User: The target is a Toprim domain-containing protein from unclassified Candidatus Bathyarchaeota: MPSIYLNRLSKEERRKLEIYRDLESLAYEMNLTLDAVIVEGSHDKATLKSLGFKIPILQVSCGRTFNQIVDDMVEKFKKVAILTDFDEEGERISRKLTELMERGGVKVDSFYRNSFKKLMKEAGLTTLESIYTLKQELFSRT

The starting nanobody, numbered sequentially, is: DVQLQESGGGLVQAGGSLRLSCAASGSISSFNAVGWWRQAPGKEREFVARIQPTGIGFLADSVKGRFTISIDSAENTLALQMNRLKPEDTAVYYCFAFRGRFYWGQGTQVTVSS

Folding the sequences together gives this model.
Amino acid sequence: MPSIYLNRLSKEERRKLEIYRDLESLAYEMNLTLDAVIVEGSHDKATLKSLGFKIPILQVSCGRTFNQIVDDMVEKFKKVAILTDFDEEGERISRKLTELMERGGVKVDSFYRNSFKKLMKEAGLTTLESIYTLKQELFSRT
Amino acid sequence: DVQLQESGGGLVQAGGSLRLSCAASGSISSFNAVGWWRQAPGKEREFVARIQPTGIGFLADSVKGRFTISIDSAENTLALQMNRLKPEDTAVYYCFAFRGRFYWGQGTQVTVSS
């Protein structure tokens, strides 16, 4: 694993860097295993791009109903993940979209959402957008 | 702290087979997922396969139909059966486990000669 800068970082900073690298590893795996990922808004989309996502990133908050979003996705994709925020609202959105997508024949791989949630909890983060803030903390001061 | 140790690497001719194993210091069923990544010289690391203790597995497209990932609960080991090996499969193969974080093995070399 990359350790070239570990001696310059505090113990807390080293831990956060390792968590960020783990998020990058998940993003890489998702690029290879999924057709698309769904987020809440445009800041979340930009955050995932900065993490290295190359697959389509779709937004819930673009003025379309959940059914409209799902209808479009059923025609285009077979396997997706849902990375809405990990607060109560984001979890509700995730459950509803999962139900609708699986009913329409799109597989929702919950491993990636659960893994992001656990890693972000270790870093004290609950919103997807805050990963960008973590990146800025780690790399603007190295 | 989770310790992972790969074994089973080596030199094999194209078209041949190898079976990699990964032993874990804790129960494999306690992890959310275990799997394999690989890295060829001069290339970025590459996902190979993942399996959850529930038996749900995913393989990268480049190895589908040739590789099989499995958990041996009795031996507490993760295995990667690699068939119809190609020179492009030459890499260091790393076992990983995920439980709140990623844990990585030290890697085992696989070399496929043409």

Model: Every structure and outcome here is computed, and none is measured.

User: The binder's Arg101, in CDR3, forms salt bridges with the target's Glu18 and Asp22. Does R101Y improve the fit?

Model: No, predicted binding is far worse, and no reliable pose emerges. Neutral tyrosine probably cannot replace arginine's charge pairing.

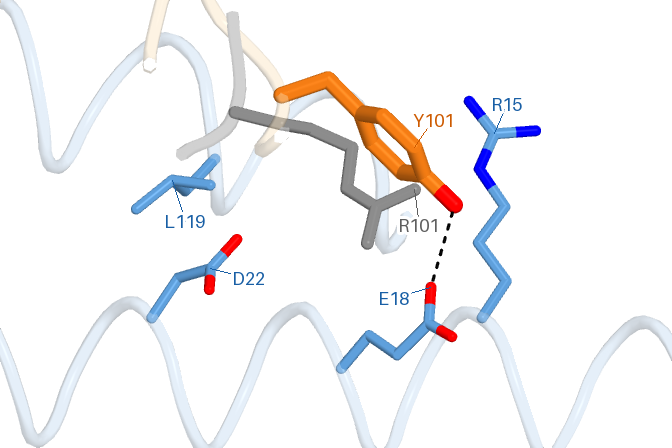
R101Y near the target's Glu18 and Asp22, with the old side chain gray, the new one orange and target residues blue. Dashes in these pictures mark polar contacts in a single prediction; the text follows the consensus of the predictions, so the two can differ.

User: Phe102, also in CDR3, lies against the target's Asp22, Ser25 and Leu26, and its backbone hydrogen-bonds to Asp22. Would F102W disrupt binding?

Model: Yes, severely, in the prediction. The binder's placement becomes uncertain, perhaps because the double ring is too bulky here.

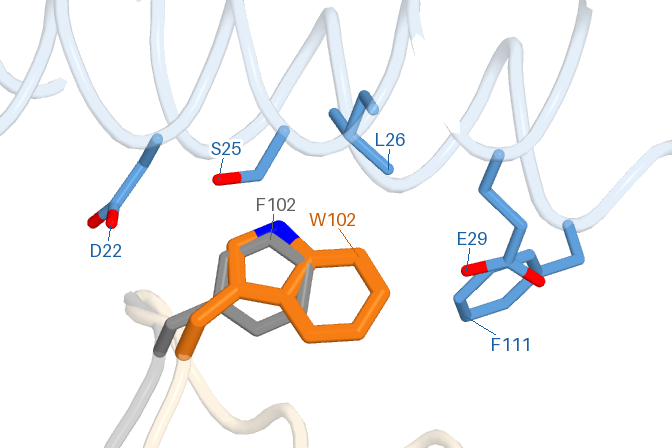
F102W with the target's Asp22, Ser25 and Leu26.

User: Arg50, in CDR2, pairs with the target's Glu29 and Asp109 and touches its Phe111. Is R50A an upgrade or a downgrade?

Model: A large predicted downgrade, with no dependable pose. Alanine likely gives up both the charge and the reach those contacts need.

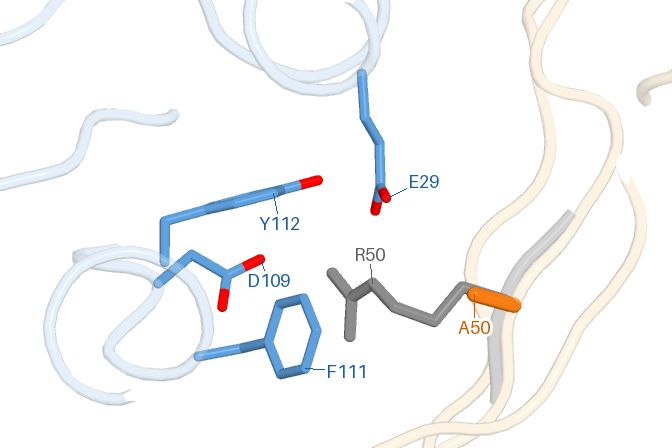
R50A, overlaid on the earlier pose, with the target's Glu29, Asp109 and Phe111.

User: Gly100, in CDR3, only grazes the target's Lys118, Leu119 and Glu122. Does G100Q make a better match?

Model: No, computed binding worsens. No convincing pose shows why, though glutamine may be too long for this spot.

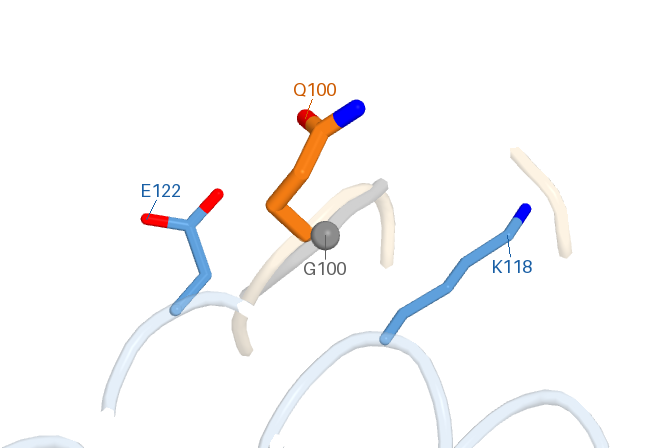
G100Q beside the target's Lys118 and Glu122.

User: Would G100D, at that same lightly touching glycine, harm binding?

Model: No, it enhances predicted binding, and this design becomes the running best. Asp100 rests against the target's Glu122, and the binder's Phe98 gains contact with the target's Lys118. The added packing may help, but the contacts don't explain why it would outweigh two negative charges sitting close together.

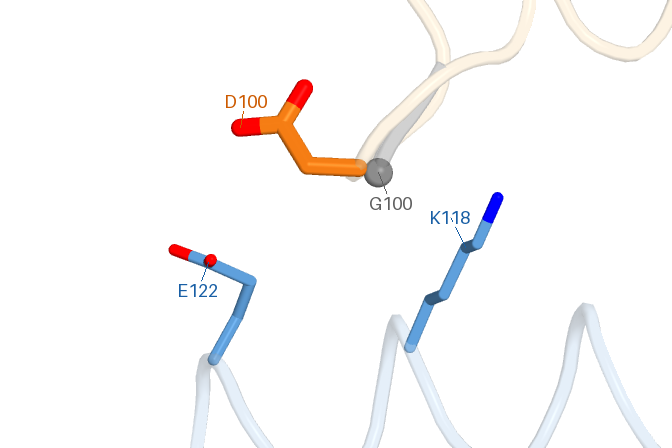
G100D beside the target's Lys118 and Glu122.

User: Arg99, in CDR3, just brushes the target's Lys118. Is R99S a step up or down?

Model: A step down in the prediction, leaving the pose uncertain. So slight a contact doesn't account for that; a small, polar serine might support the loop's shape less well.

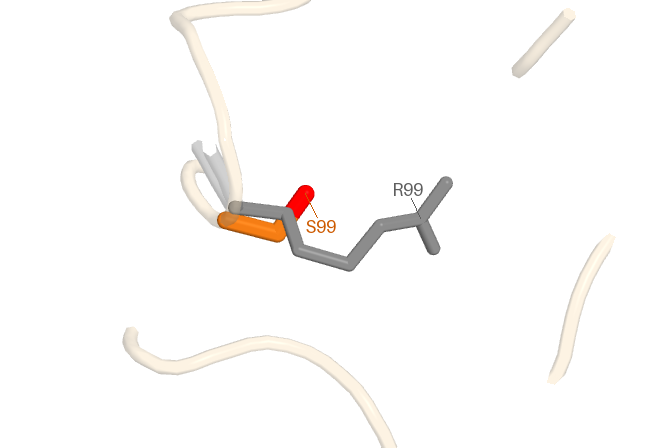
R99S, with no target residue near enough to draw.

User: Phe98, in CDR3, sits against the target's Ser115, Lys118 and Leu119. Does F98L improve complementarity?

Model: Yes, modelled binding improves, so F98L joins G100D in the running best. Leu98 touches the target's Phe111 instead, as does the binder's Asn32 in CDR1. The smaller hydrophobic side chain may let the binder settle more closely around that ring.

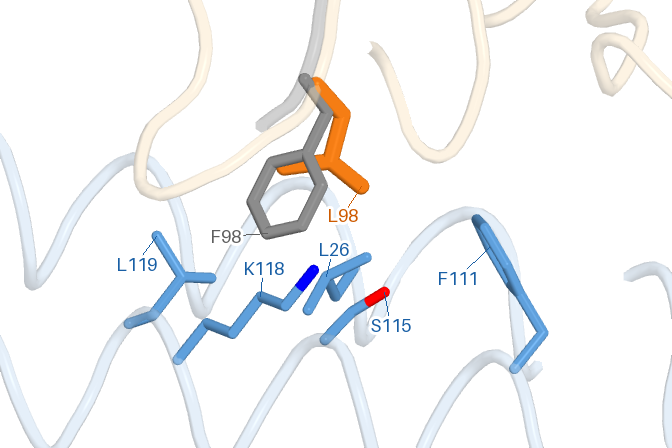
F98L among the target's Phe111, Ser115, Lys118 and Leu119.

User: Arg101 now touches the target's Ile19 and Glu122 while still pairing with Glu18 and Asp22. Would R101Q disrupt binding?

Model: Yes, predicted binding suffers badly, and no pose can be trusted. Glutamine can donate hydrogen bonds, but this acidic patch seems to need a positive charge.

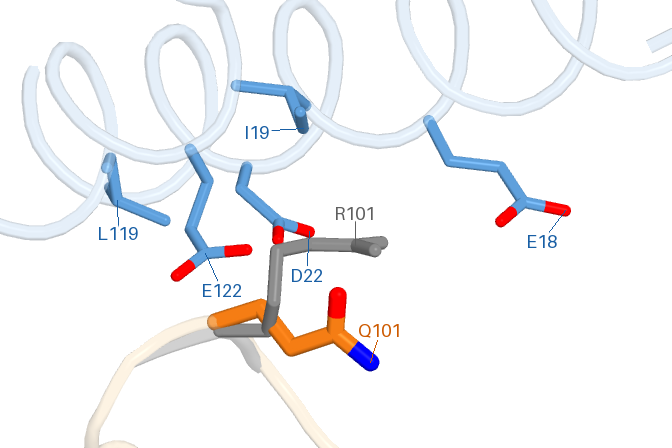
R101Q, overlaid on the earlier pose, with the target's Glu18, Ile19, Asp22 and Glu122.

User: Phe102 still covers the target's Asp22, Ser25 and Leu26. Is F102V an upgrade or a downgrade?

Model: A steep computed downgrade, without a settled pose. Valine is hydrophobic but probably too short to span that stretch of helix.

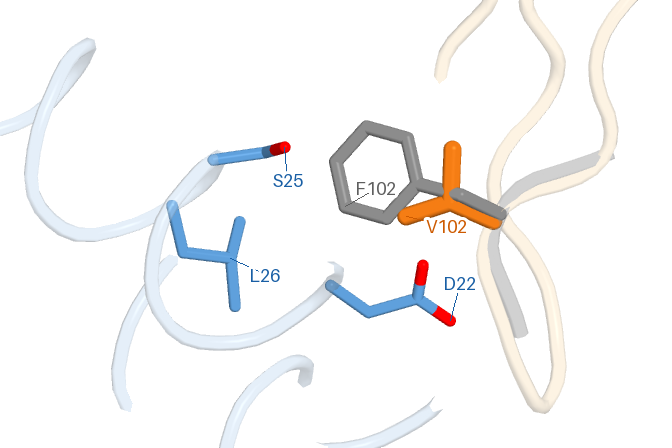
F102V, overlaid on the earlier pose, with the target's Asp22, Ser25 and Leu26.

User: Does F102N suit those same three target residues better than phenylalanine?

Model: No, binding is predicted to be much worse, and the placement is again unreliable. A small amide likely cannot replace the ring's broad packing surface.

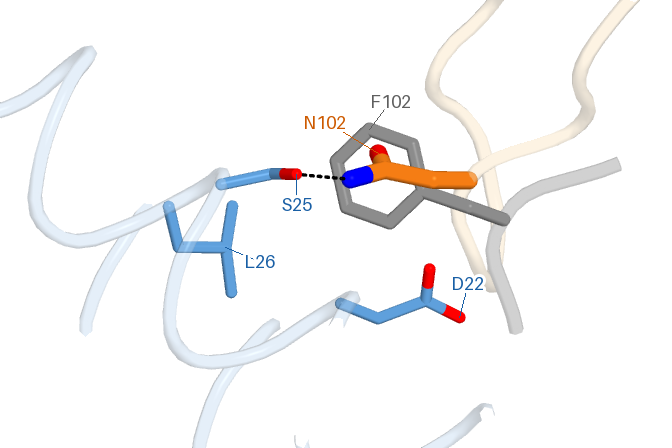
F102N with the target's Asp22, Ser25 and Leu26.

User: Would F102Y upset binding at that stretch of helix?

Model: No, it greatly enhances predicted binding and is carried into the running best. Tyr102 keeps the packing and the backbone hydrogen bond to the target's Asp22, and adds a hydrogen bond to the backbone of its Leu26. A single aromatic ring appears to be the size that fits, with the hydroxyl likely supplying an extra anchor.

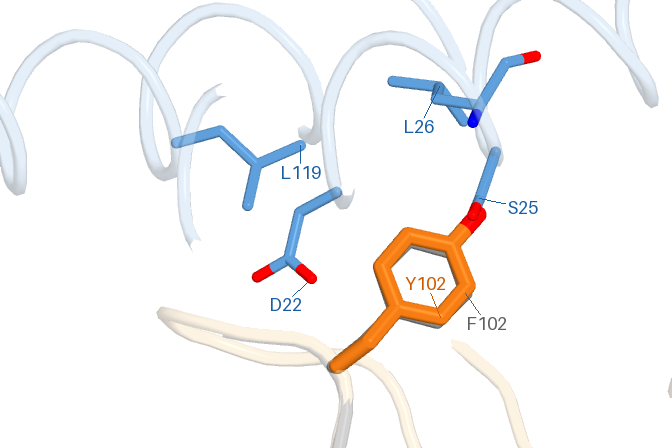
F102Y with the target's Asp22, Ser25, Leu26 and Leu119.

User: In this design, Arg101 keeps its salt bridges to the target's Glu18 and Asp22. Is R101Y a gain or a loss now?

Model: A large predicted loss. The pose shifts, and Tyr101 lies against the target's Lys118 and Leu119. The binder's Asn32 loses its hydrogen bond to Lys118, while its Ala33 and Phe47 lose contact with the target's Phe111 and Glu29, respectively. A few contacts form elsewhere, but the salt bridges seem necessary to hold the original alignment.

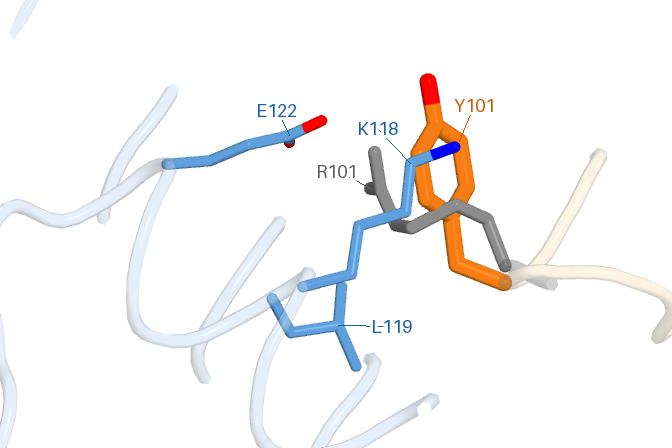
R101Y, with the old binder overlaid on the new pose, near the target's Lys118, Leu119 and Glu122.

User: Arg50 now pairs with the target's Glu29, hydrogen-bonds to its Tyr112 and touches its Phe111. Does R50L improve the fit?

Model: No, modelled binding worsens. Leu50 meets the target's Glu29 and Leu32 in a shifted pose, and the binder's Asn32, Ala33 and Phe47 lose the same contacts as in the previous design. Leucine offers packing but, like alanine, no salt bridge or side-chain hydrogen bond, which probably explains the decline.

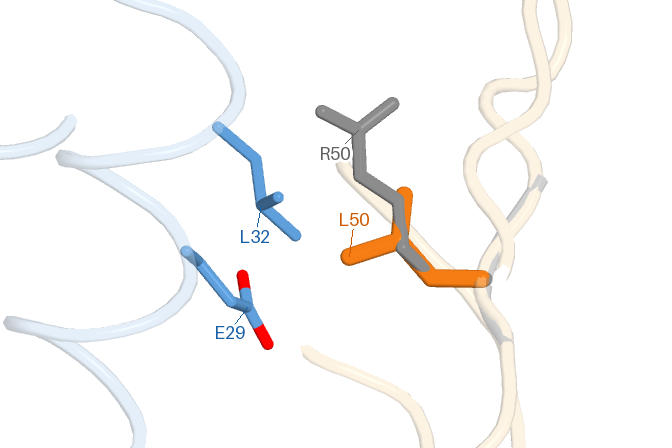
R50L, with the old binder overlaid on the new pose, near the target's Glu29 and Leu32.

User: Arg99 still only skims the target's Lys118. Would R99I disrupt binding?

Model: No, predicted binding looks undisturbed, and the running best keeps Arg99. Ile99 makes equally little contact, while the binder's Arg101 trades packing against the target's Glu18 for Leu119. Given the serine result, bulk may matter more than charge here.

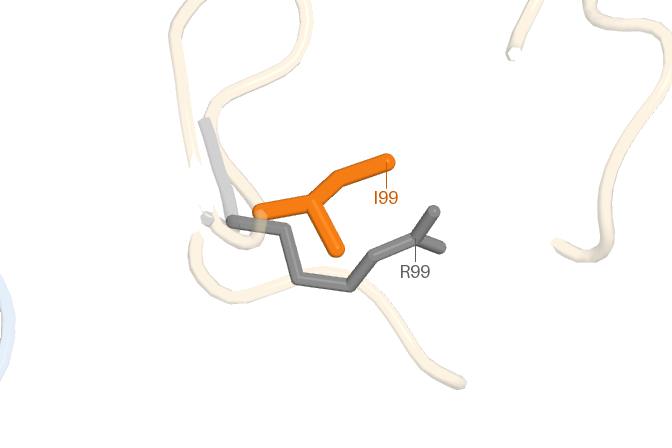
R99I, with no target residue near enough to draw.

User: Asp100 touches the target's Glu122, which carries the same charge. Is D100N an upgrade or a downgrade?

Model: Neither; it is a sideways move in the prediction, so Asp100 stays. Asn100 keeps the packing and replaces the like-charge contact with a hydrogen bond to Glu122. Since that brings no clear gain and glutamine fares worse, a short side chain may count for more than charge.

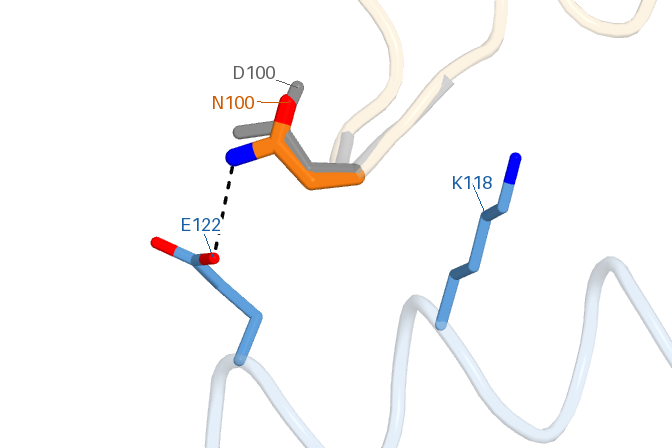
D100N beside the target's Lys118 and Glu122.

User: Which design is best overall?

Model: The one combining F98L, G100D and F102Y, which is predicted to bind far better than the start and has a confidently modelled interface: DVQLQESGGGLVQAGGSLRLSCAASGSISSFNAVGWWRQAPGKEREFVARIQPTGIGFLADSVKGRFTISIDSAENTLALQMNRLKPEDTAVYYCFALRDRYYWGQGTQVTVSS

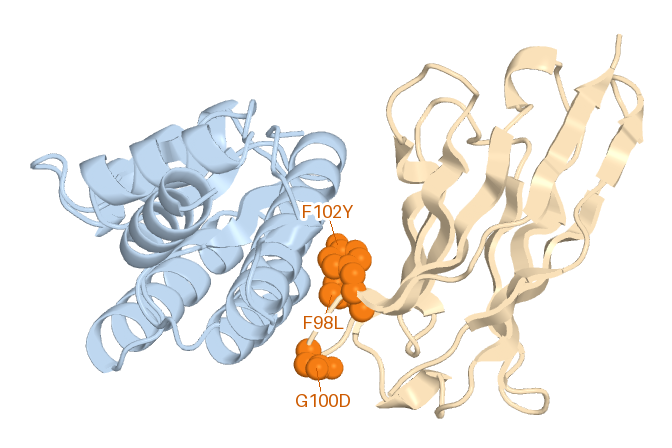
The final complex, with the target pale blue, the binder pale orange and the side chains that differ from the start as orange spheres.

User: What does this target want from a binder?

Model: The predictions favor two arginines facing acidic residues on a largely helical surface: the binder's Arg101 against the target's Glu18 and Asp22, and its Arg50 against Glu29. They also favor tyrosine at binder position 102, lying across the target's Asp22, Ser25 and Leu26 and hydrogen-bonding to the Leu26 backbone.

Around these anchors, leucine does better than phenylalanine at binder position 98, although it has no clear target contact in the final model. Position 100 suits a short aspartate or asparagine, and position 99 accepts arginine or isoleucine. The binder's framework residues Trp37 and Phe47 pack against the target's Tyr28, and its Asn32, Ala33 and Gln52 gather around Phe111, but no mutation tests them.

The predictions argue against serine at 99, glutamine at 100, a small side chain or a double ring at 102, and neutral replacements for either anchoring arginine.